Interviewer: A phenylalanine on one of the target's helices meets several binder side chains at once. The target is the lysozyme inhibitor LprI N-terminal domain-containing protein from Rahnella, and the binder is a nanobody.

Target sequence: MKTFTAILSLALLTGTVHAEVCTQNEATAADLAIDNLSTWKAIYDNYTAYKQCDDGSIAEGNSEAIARMFADKWKETGKLQSLIDRDPTFEEYVLRHIDSTLDTDDLTQIAKLSSHSCPTRNKPFCSKLFAAVQAVEKQD

Starting nanobody: QLQLVESGGGLVQAGGSMRLSCAASGSVSTPESGWHRQAPGKQRELVAAIFGKLIAYDDSVKGRFTISRDNTKNTVYLQMNSLKVEDTAVYYCARLVLSDLPEYYWGQGTQVTVSS

Predicted starting complex, target first:
Amino acid sequence: MKTFTAILSLALLTGTVHAEVCTQNEATAADLAIDNLSTWKAIYDNYTAYKQCDDGSIAEGNSEAIARMFADKWKETGKLQSLIDRDPTFEEYVLRHIDSTLDTDDLTQIAKLSSHSCPTRNKPFCSKLFAAVQAVEKQD
Amino acid sequence: QLQLVESGGGLVQAGGSMRLSCAASGSVSTPESGWHRQAPGKQRELVAAIFGKLIAYDDSVKGRFTISRDNTKNTVYLQMNSLKVEDTAVYYCARLVLSDLPEYYWGQGTQVTVSS
């Protein structure tokens, strides 16, 4: 009537390391790579290689590169969408780089483009991009 | 139900000035308020927009047009100076309402005619 079936779950959980550590060599390479981030493909390749280094001045350089793509090369946003479709975690990386380090003129242009020049098929992303600019604008 | 009422259009000579007004009914928070225009045979185009504290202009109107807001009257204005014949259009005010997808609400439009 009372059978204790103790199912002892073997806690053989190899703890998965959630974040790679950015080495000094990687930080140096990531810093130097910023000058070459002039296409969405280059930004994506940089993200896959160096996302663990995305902090401080490197993060500011990534934010500037991403803002240049939106503000100056808006017609390339279809290529960004293709990369997001293949790797959805890249979307969050791109959106978090819409931040307070960006010039007001760039934030204004991104808000204008995402709300008024968004291709119909990209509207879900454009809505998130506009919201990211609005979130920055609400900060002091 | 957001309703937009434009006023202030009409006929003006080139070099003149005109002020458009757009009053909104209700207290709906909208992240964008703006003015668009549509000239004969052309597509509707953005003229000026306010995104919170950020203000954007079309390049063709920078330095001549000024968008402003009076929050106590829930009204957005477009001051148009140094008007050109090329500014002749139907002017529409617009408000963006956010949901899962952005949706614009439009006024009925007001004609601005600039004569030489």

How should we read this series of variants?

Designer: The structures are computed, and every effect on binding is a prediction drawn from them rather than a measurement. Numbering runs sequentially along each chain, and all mutations are in the binder. That phenylalanine is the target's Phe130, initially touched by the binder's Pro31, Phe51, Leu96 and Leu98.

Interviewer: Predict the outcome of Glu32→Gln on complex formation.

Designer: Complex formation is predicted to be strongly disfavoured. In CDR1, Glu32 hydrogen-bonds to the target's Ser115 and His116. Glutamine has a similar shape but no charge, and the variant has no reliable modelled placement. The carboxylate may therefore matter here, and the starting design stays.

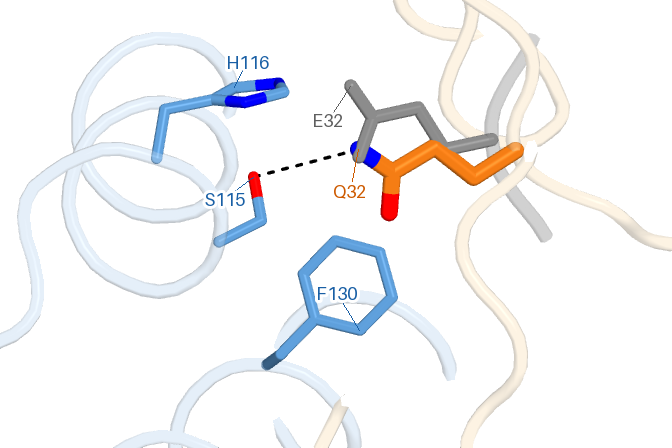
Glu32→Gln, with the old side chain in gray, the new one in orange and the target's Ser115, His116 and Phe130 in blue. In every panel, a dashed line is a polar contact in that particular model; the text counts only contacts that most of the models share.

Interviewer: Does Tyr104→Gln strengthen or weaken the complex?

Designer: It is predicted to weaken it. Tyr104, in CDR3, lies against the target's His116 and hydrogen-bonds to the backbone of Ser115. Glutamine can hydrogen-bond but lacks the ring, a plausible cause, though its own position is uncertain.

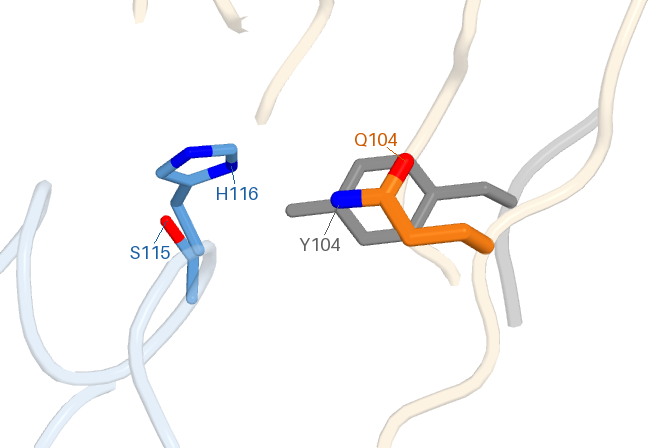
Tyr104→Gln beside the target's Ser115 and His116.

Interviewer: Could Leu101→Val cost the binder some of its grip?

Designer: No, the predicted grip stays about as before. Leu101, in CDR3, has no consistent target contact at this stage. Valine just grazes the target's Lys123, while binder Leu54 loses touch with target Thr108. Leucine stays.

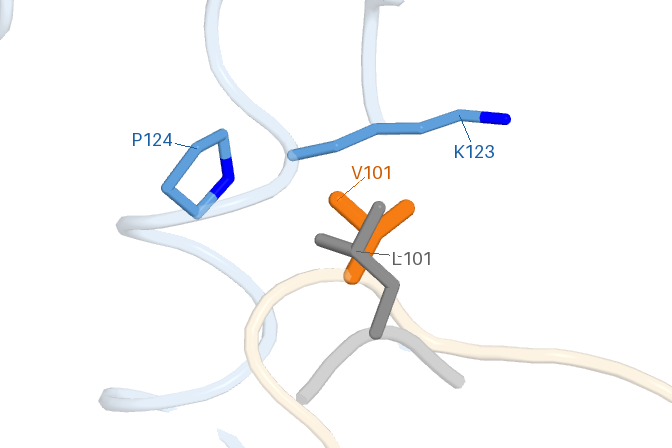
Leu101→Val with the target's Lys123 and Pro124.

Interviewer: Does Tyr104→Leu compromise binding relative to the best design so far?

Designer: Yes, it compromises predicted binding, and the modelled arrangement is unreliable. Leucine has neither the hydroxyl nor the ring that tyrosine offers the target's Ser115 and His116. With both a polar and an aliphatic replacement faring worse, tyrosine's combination seems useful.

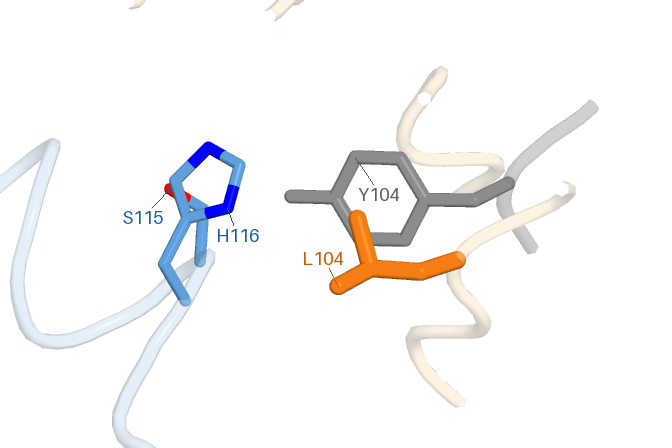
Tyr104→Leu near the target's Ser115 and His116.

Interviewer: What do you predict for complex formation with Pro102→Leu?

Designer: It is predicted to be strongly favoured. Proline at this CDR3 position touches only the target's Ser127, whereas leucine also reaches Ser115 and Cys126. The longer nonpolar side chain probably fills space between the helices, outweighing the lost hydrogen bond from binder Glu32 to target Ser115. Leu102 is carried forward.

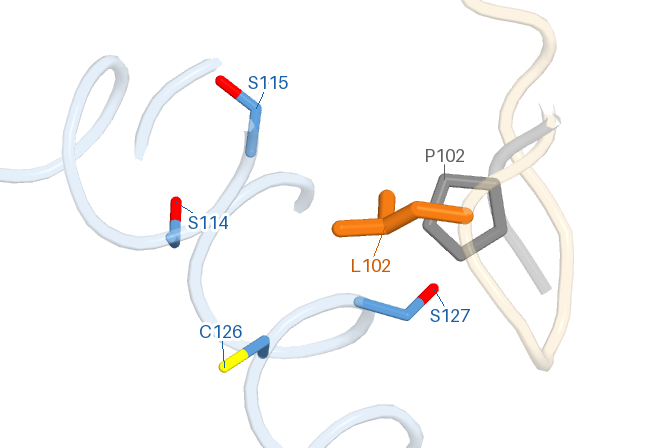
Pro102→Leu among the target's Ser114, Ser115, Cys126 and Ser127.

Interviewer: Does Phe51→Arg strengthen or weaken the complex?

Designer: It greatly weakens the modelled complex. Phe51, in CDR2, rests against the target's Ala111, Lys112, His116 and Phe130. The arginine variant cannot be placed with confidence, but a positive charge would presumably sit poorly on a largely nonpolar patch beside a lysine.

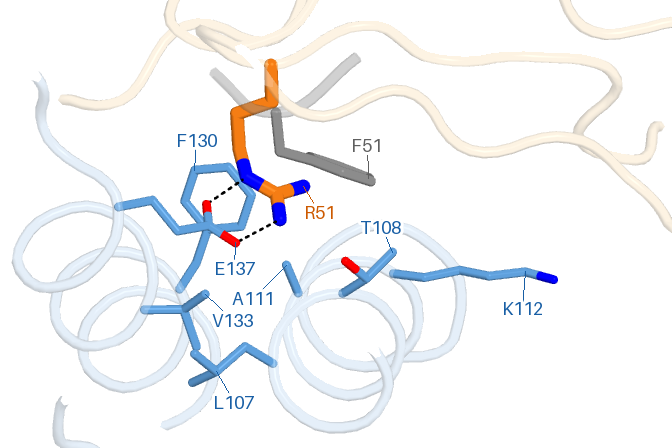
Phe51→Arg with target residues including Ala111, Lys112 and Phe130.

Interviewer: Could Gly52→Val loosen the binder's grip?

Designer: No, the grip is predicted to tighten. This CDR2 glycine only brushes the target's Gln134 and Glu137. Valine nestles against Glu137 and Lys138, probably using their hydrocarbon stems, and gains a backbone hydrogen bond to Glu137. Binder Leu54 gains a similar bond, and binder Glu32 recovers its bond to target Ser115, although Phe51 leaves target Lys112. Val52 is carried forward.

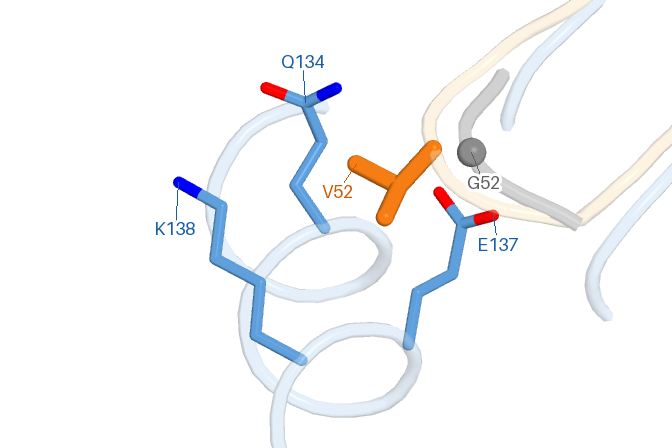
Gly52→Val beside the target's Gln134, Glu137 and Lys138.

Interviewer: Does Phe51→Asp compromise binding relative to the best design so far?

Designer: Yes, predicted binding suffers severely. The ring that covers the target's Ala111 and Phe130 gives way to a short, charged group, and no dependable arrangement emerges. Either charge fares badly here, which suggests a need for nonpolar bulk.

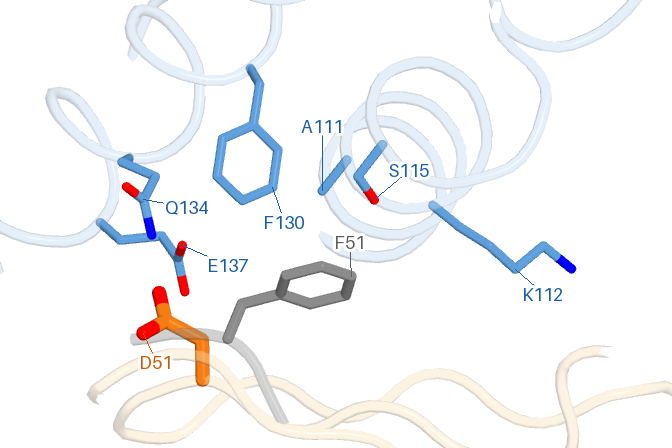
Phe51→Asp, laid onto the earlier design's pose, with target residues including Ala111, Phe130 and Glu137.

Interviewer: Predict the outcome of Pro31→Leu on complex formation.

Designer: It is predicted to be heavily disfavoured. Pro31, in CDR1, touches the target's Phe130 and has a backbone hydrogen bond to Gln134. Leucine keeps the Phe130 contact but loses the bond. Proline's rigidity may hold the loop in a suitable shape.

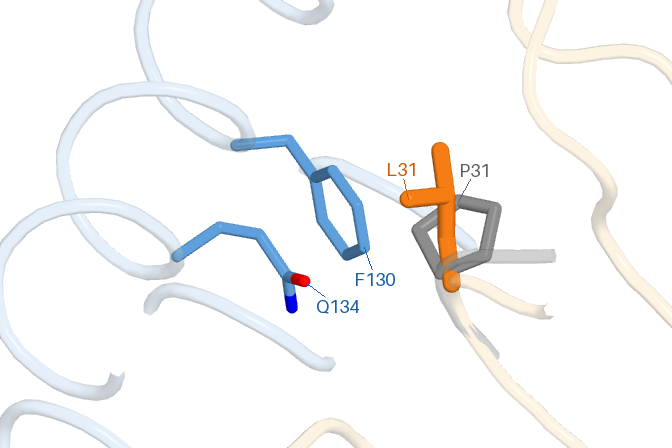
Pro31→Leu with the target's Phe130 and Gln134.

Interviewer: Does Leu54→Val strengthen or weaken the complex?

Designer: It is expected to weaken it sharply. Leu54, in CDR2, contacts the target's Leu107, Thr108 and Glu137, with a backbone hydrogen bond to the last. Valine is also nonpolar, but shorter and branched nearer the backbone. It may lack the reach, though its placement is too uncertain to tell.

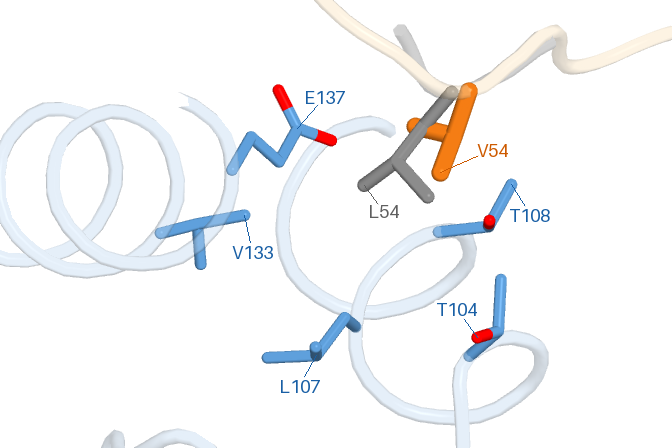
Leu54→Val with target residues including Leu107, Thr108 and Glu137.

Interviewer: Could Ala56→Asn cost the binder some grip?

Designer: Yes, the predicted grip loosens a great deal. Either residue at this CDR2 position touches the target's Lys112, so the differences lie elsewhere. Binder Pro31 and Leu98 gain contacts, but Glu32 loses its bond to target Ser115, Leu54 its backbone bond to target Glu137, and Leu102 its contact with target Cys126. The larger, polar side chain may shift the whole binder.

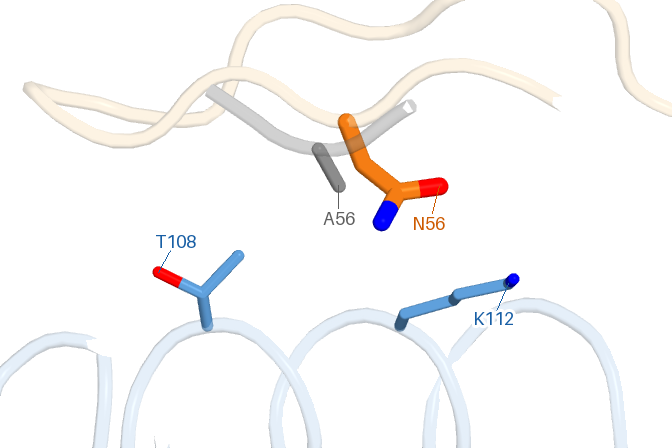
Ala56→Asn beside the target's Thr108 and Lys112.

Interviewer: Does Phe51→Thr compromise binding relative to the best design so far?

Designer: Yes, by a large predicted margin. Threonine still touches the target's Phe130 and adds a hydrogen bond to Glu137, but gives up Ala111. Binder Val52 also loses its packing and backbone bond with target Glu137. The new polar contact apparently cannot replace the ring, so Phe51 stays.

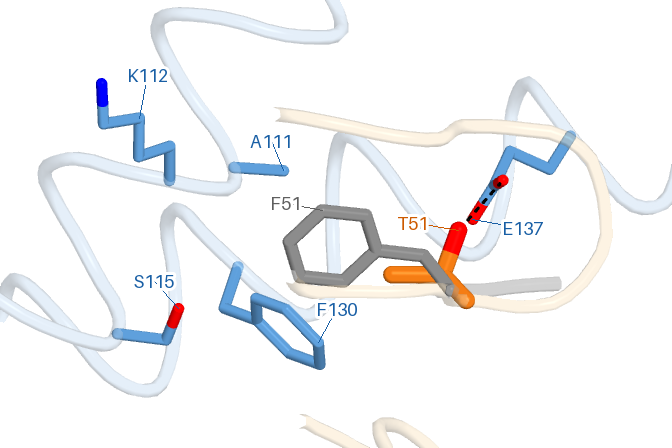
Phe51→Thr with target residues including Ala111, Phe130 and Glu137.

Interviewer: What is the prediction for complex formation with Lys53→His?

Designer: It is predicted to be essentially unaffected. Lys53, in CDR2, forms a salt bridge with the target's Asp140. Histidine trades that for contact with target Glu137, and both keep the backbone hydrogen bond to that glutamate. The salt bridge therefore seems replaceable, but with no clear gain, lysine stays.

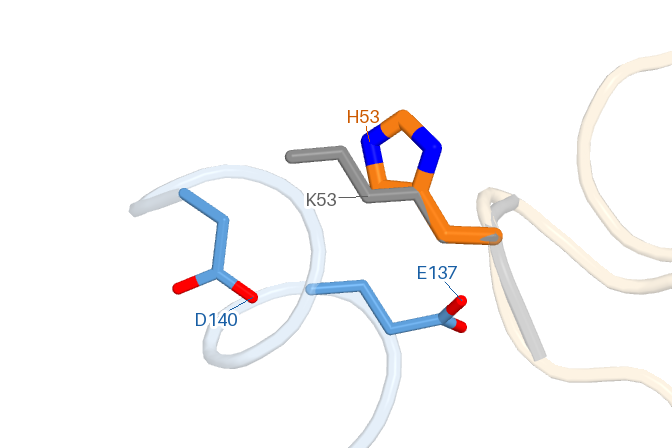
Lys53→His near the target's Glu137 and Asp140.

Interviewer: Does Leu96→Tyr strengthen or weaken the complex?

Designer: It is predicted to strengthen it. Leucine at this CDR3 position touches the target's Phe130, while tyrosine lies against His116, plausibly a good partner for an aromatic ring. Binder Glu32 exchanges its bonds to target Ser115 and His116 for a bond to Gln134 and contact with Phe130. That brings it near the like charge of target Glu137, and binder Pro31 leaves Phe130, but the gains apparently outweigh these costs. Tyr96 is carried forward.

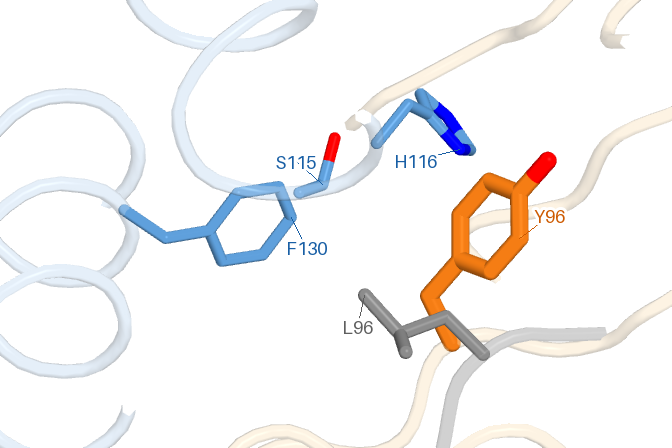
Leu96→Tyr with the target's Ser115, His116 and Phe130.

Interviewer: Could Tyr96→Gln cost the binder some of its grip?

Designer: Yes, the modelled grip loosens greatly. Glutamine touches the target's Phe130 instead of His116. Binder Glu32 returns from target Gln134 to His116, and binder Leu101 picks up target Phe130 and Ala131. Even easing the like-charge encounter with target Glu137 does not compensate, suggesting that position 96 prefers a less polar side chain, with tyrosine ahead of leucine.

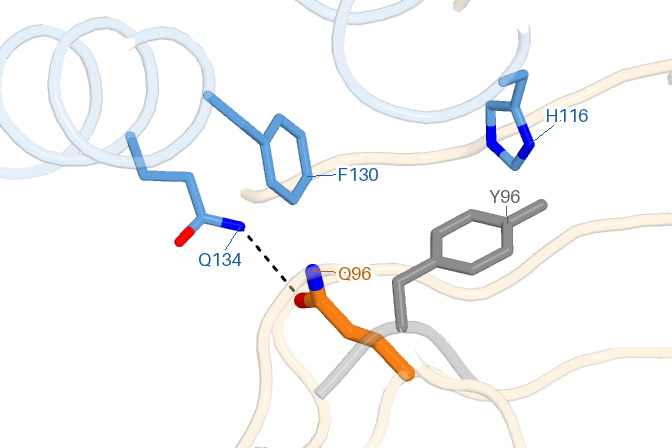
Tyr96→Gln with the target's His116, Phe130 and Gln134.

Interviewer: Does Val52→Gln compromise binding relative to the best design so far?

Designer: Yes, predicted binding is much poorer. Glutamine still contacts the target's Glu137 and Lys138, but the backbone bonds from binder positions 52 and 53 to Glu137 disappear, as does the bond from Glu32 to target Gln134. Compact, branched valine may set the loop's backbone better than a flexible side chain.

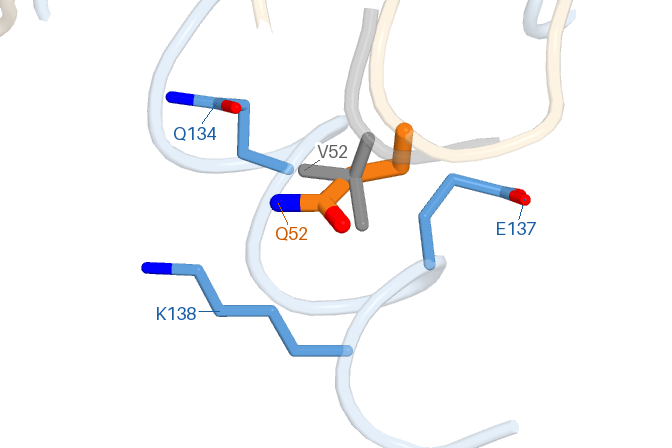
Val52→Gln beside the target's Gln134, Glu137 and Lys138.

Interviewer: Predict the outcome of Val52→Lys on complex formation.

Designer: It is predicted to be strongly disfavoured. Lysine touches the target's Gln134, Glu137 and Lys138, yet forms no salt bridge and loses valine's backbone bond to Glu137. Binder Leu101 and Leu102 also lose their links to target Lys123. Glycine, glutamine and lysine all lack that Glu137 bond, supporting the idea that valine shapes the loop.

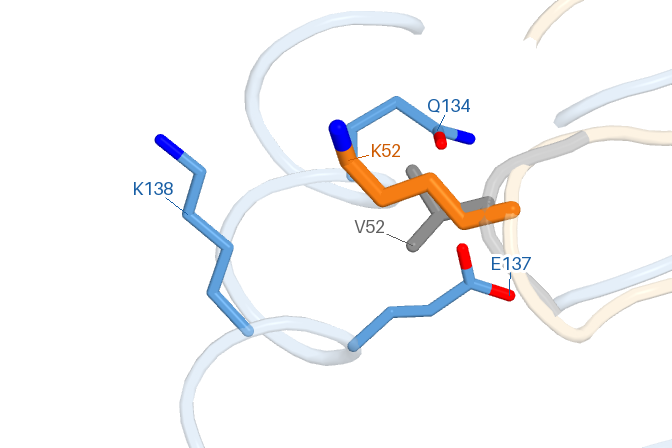
Val52→Lys beside the target's Gln134, Glu137 and Lys138.

Interviewer: Which design comes out best overall?

Designer: The one combining Pro102→Leu, Gly52→Val and Leu96→Tyr. It is predicted to bind far better than the start, and its interface is modelled with confidence.

Final nanobody: QLQLVESGGGLVQAGGSMRLSCAASGSVSTPESGWHRQAPGKQRELVAAIFVKLIAYDDSVKGRFTISRDNTKNTVYLQMNSLKVEDTAVYYCARYVLSDLLEYYWGQGTQVTVSS

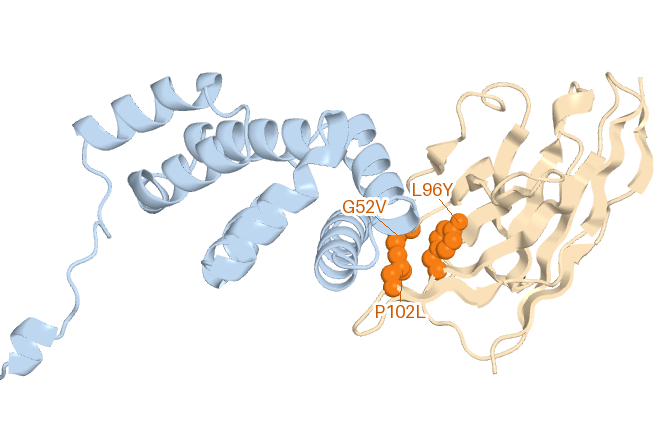
The whole final complex, with the target in pale blue, the binder in pale orange and the side chains that differ from the start as orange spheres.

Interviewer: So what does this target want from a binder?

Designer: The predictions favour well-fitted nonpolar and aromatic side chains along its helices, supported by backbone hydrogen bonds. In CDR3, that means tyrosines at 96 and 104 against the target's His116, and leucine at 102, which ends up against target Ser115 and Phe130 with backbone bonds to Lys123 and Ser127.

In CDR2, they favour Phe51 over target Ala111 and Phe130, Leu54 reaching target Leu107, a small Ala56 beside target Lys112, and a compact Val52, with the backbone of positions 52 to 54 bonded to target Glu137. In CDR1, they favour keeping Pro31 and Glu32, although the evidence for both comes from designs without Tyr96, which changes their contacts. Histidine at binder position 53 and valine at 101 appear tolerated in the designs that carry them.

The predictions argue against charged or small polar residues at 51, long flexible ones at 52, shortening 54, asparagine at 56, and removing the ring at 96 or 104.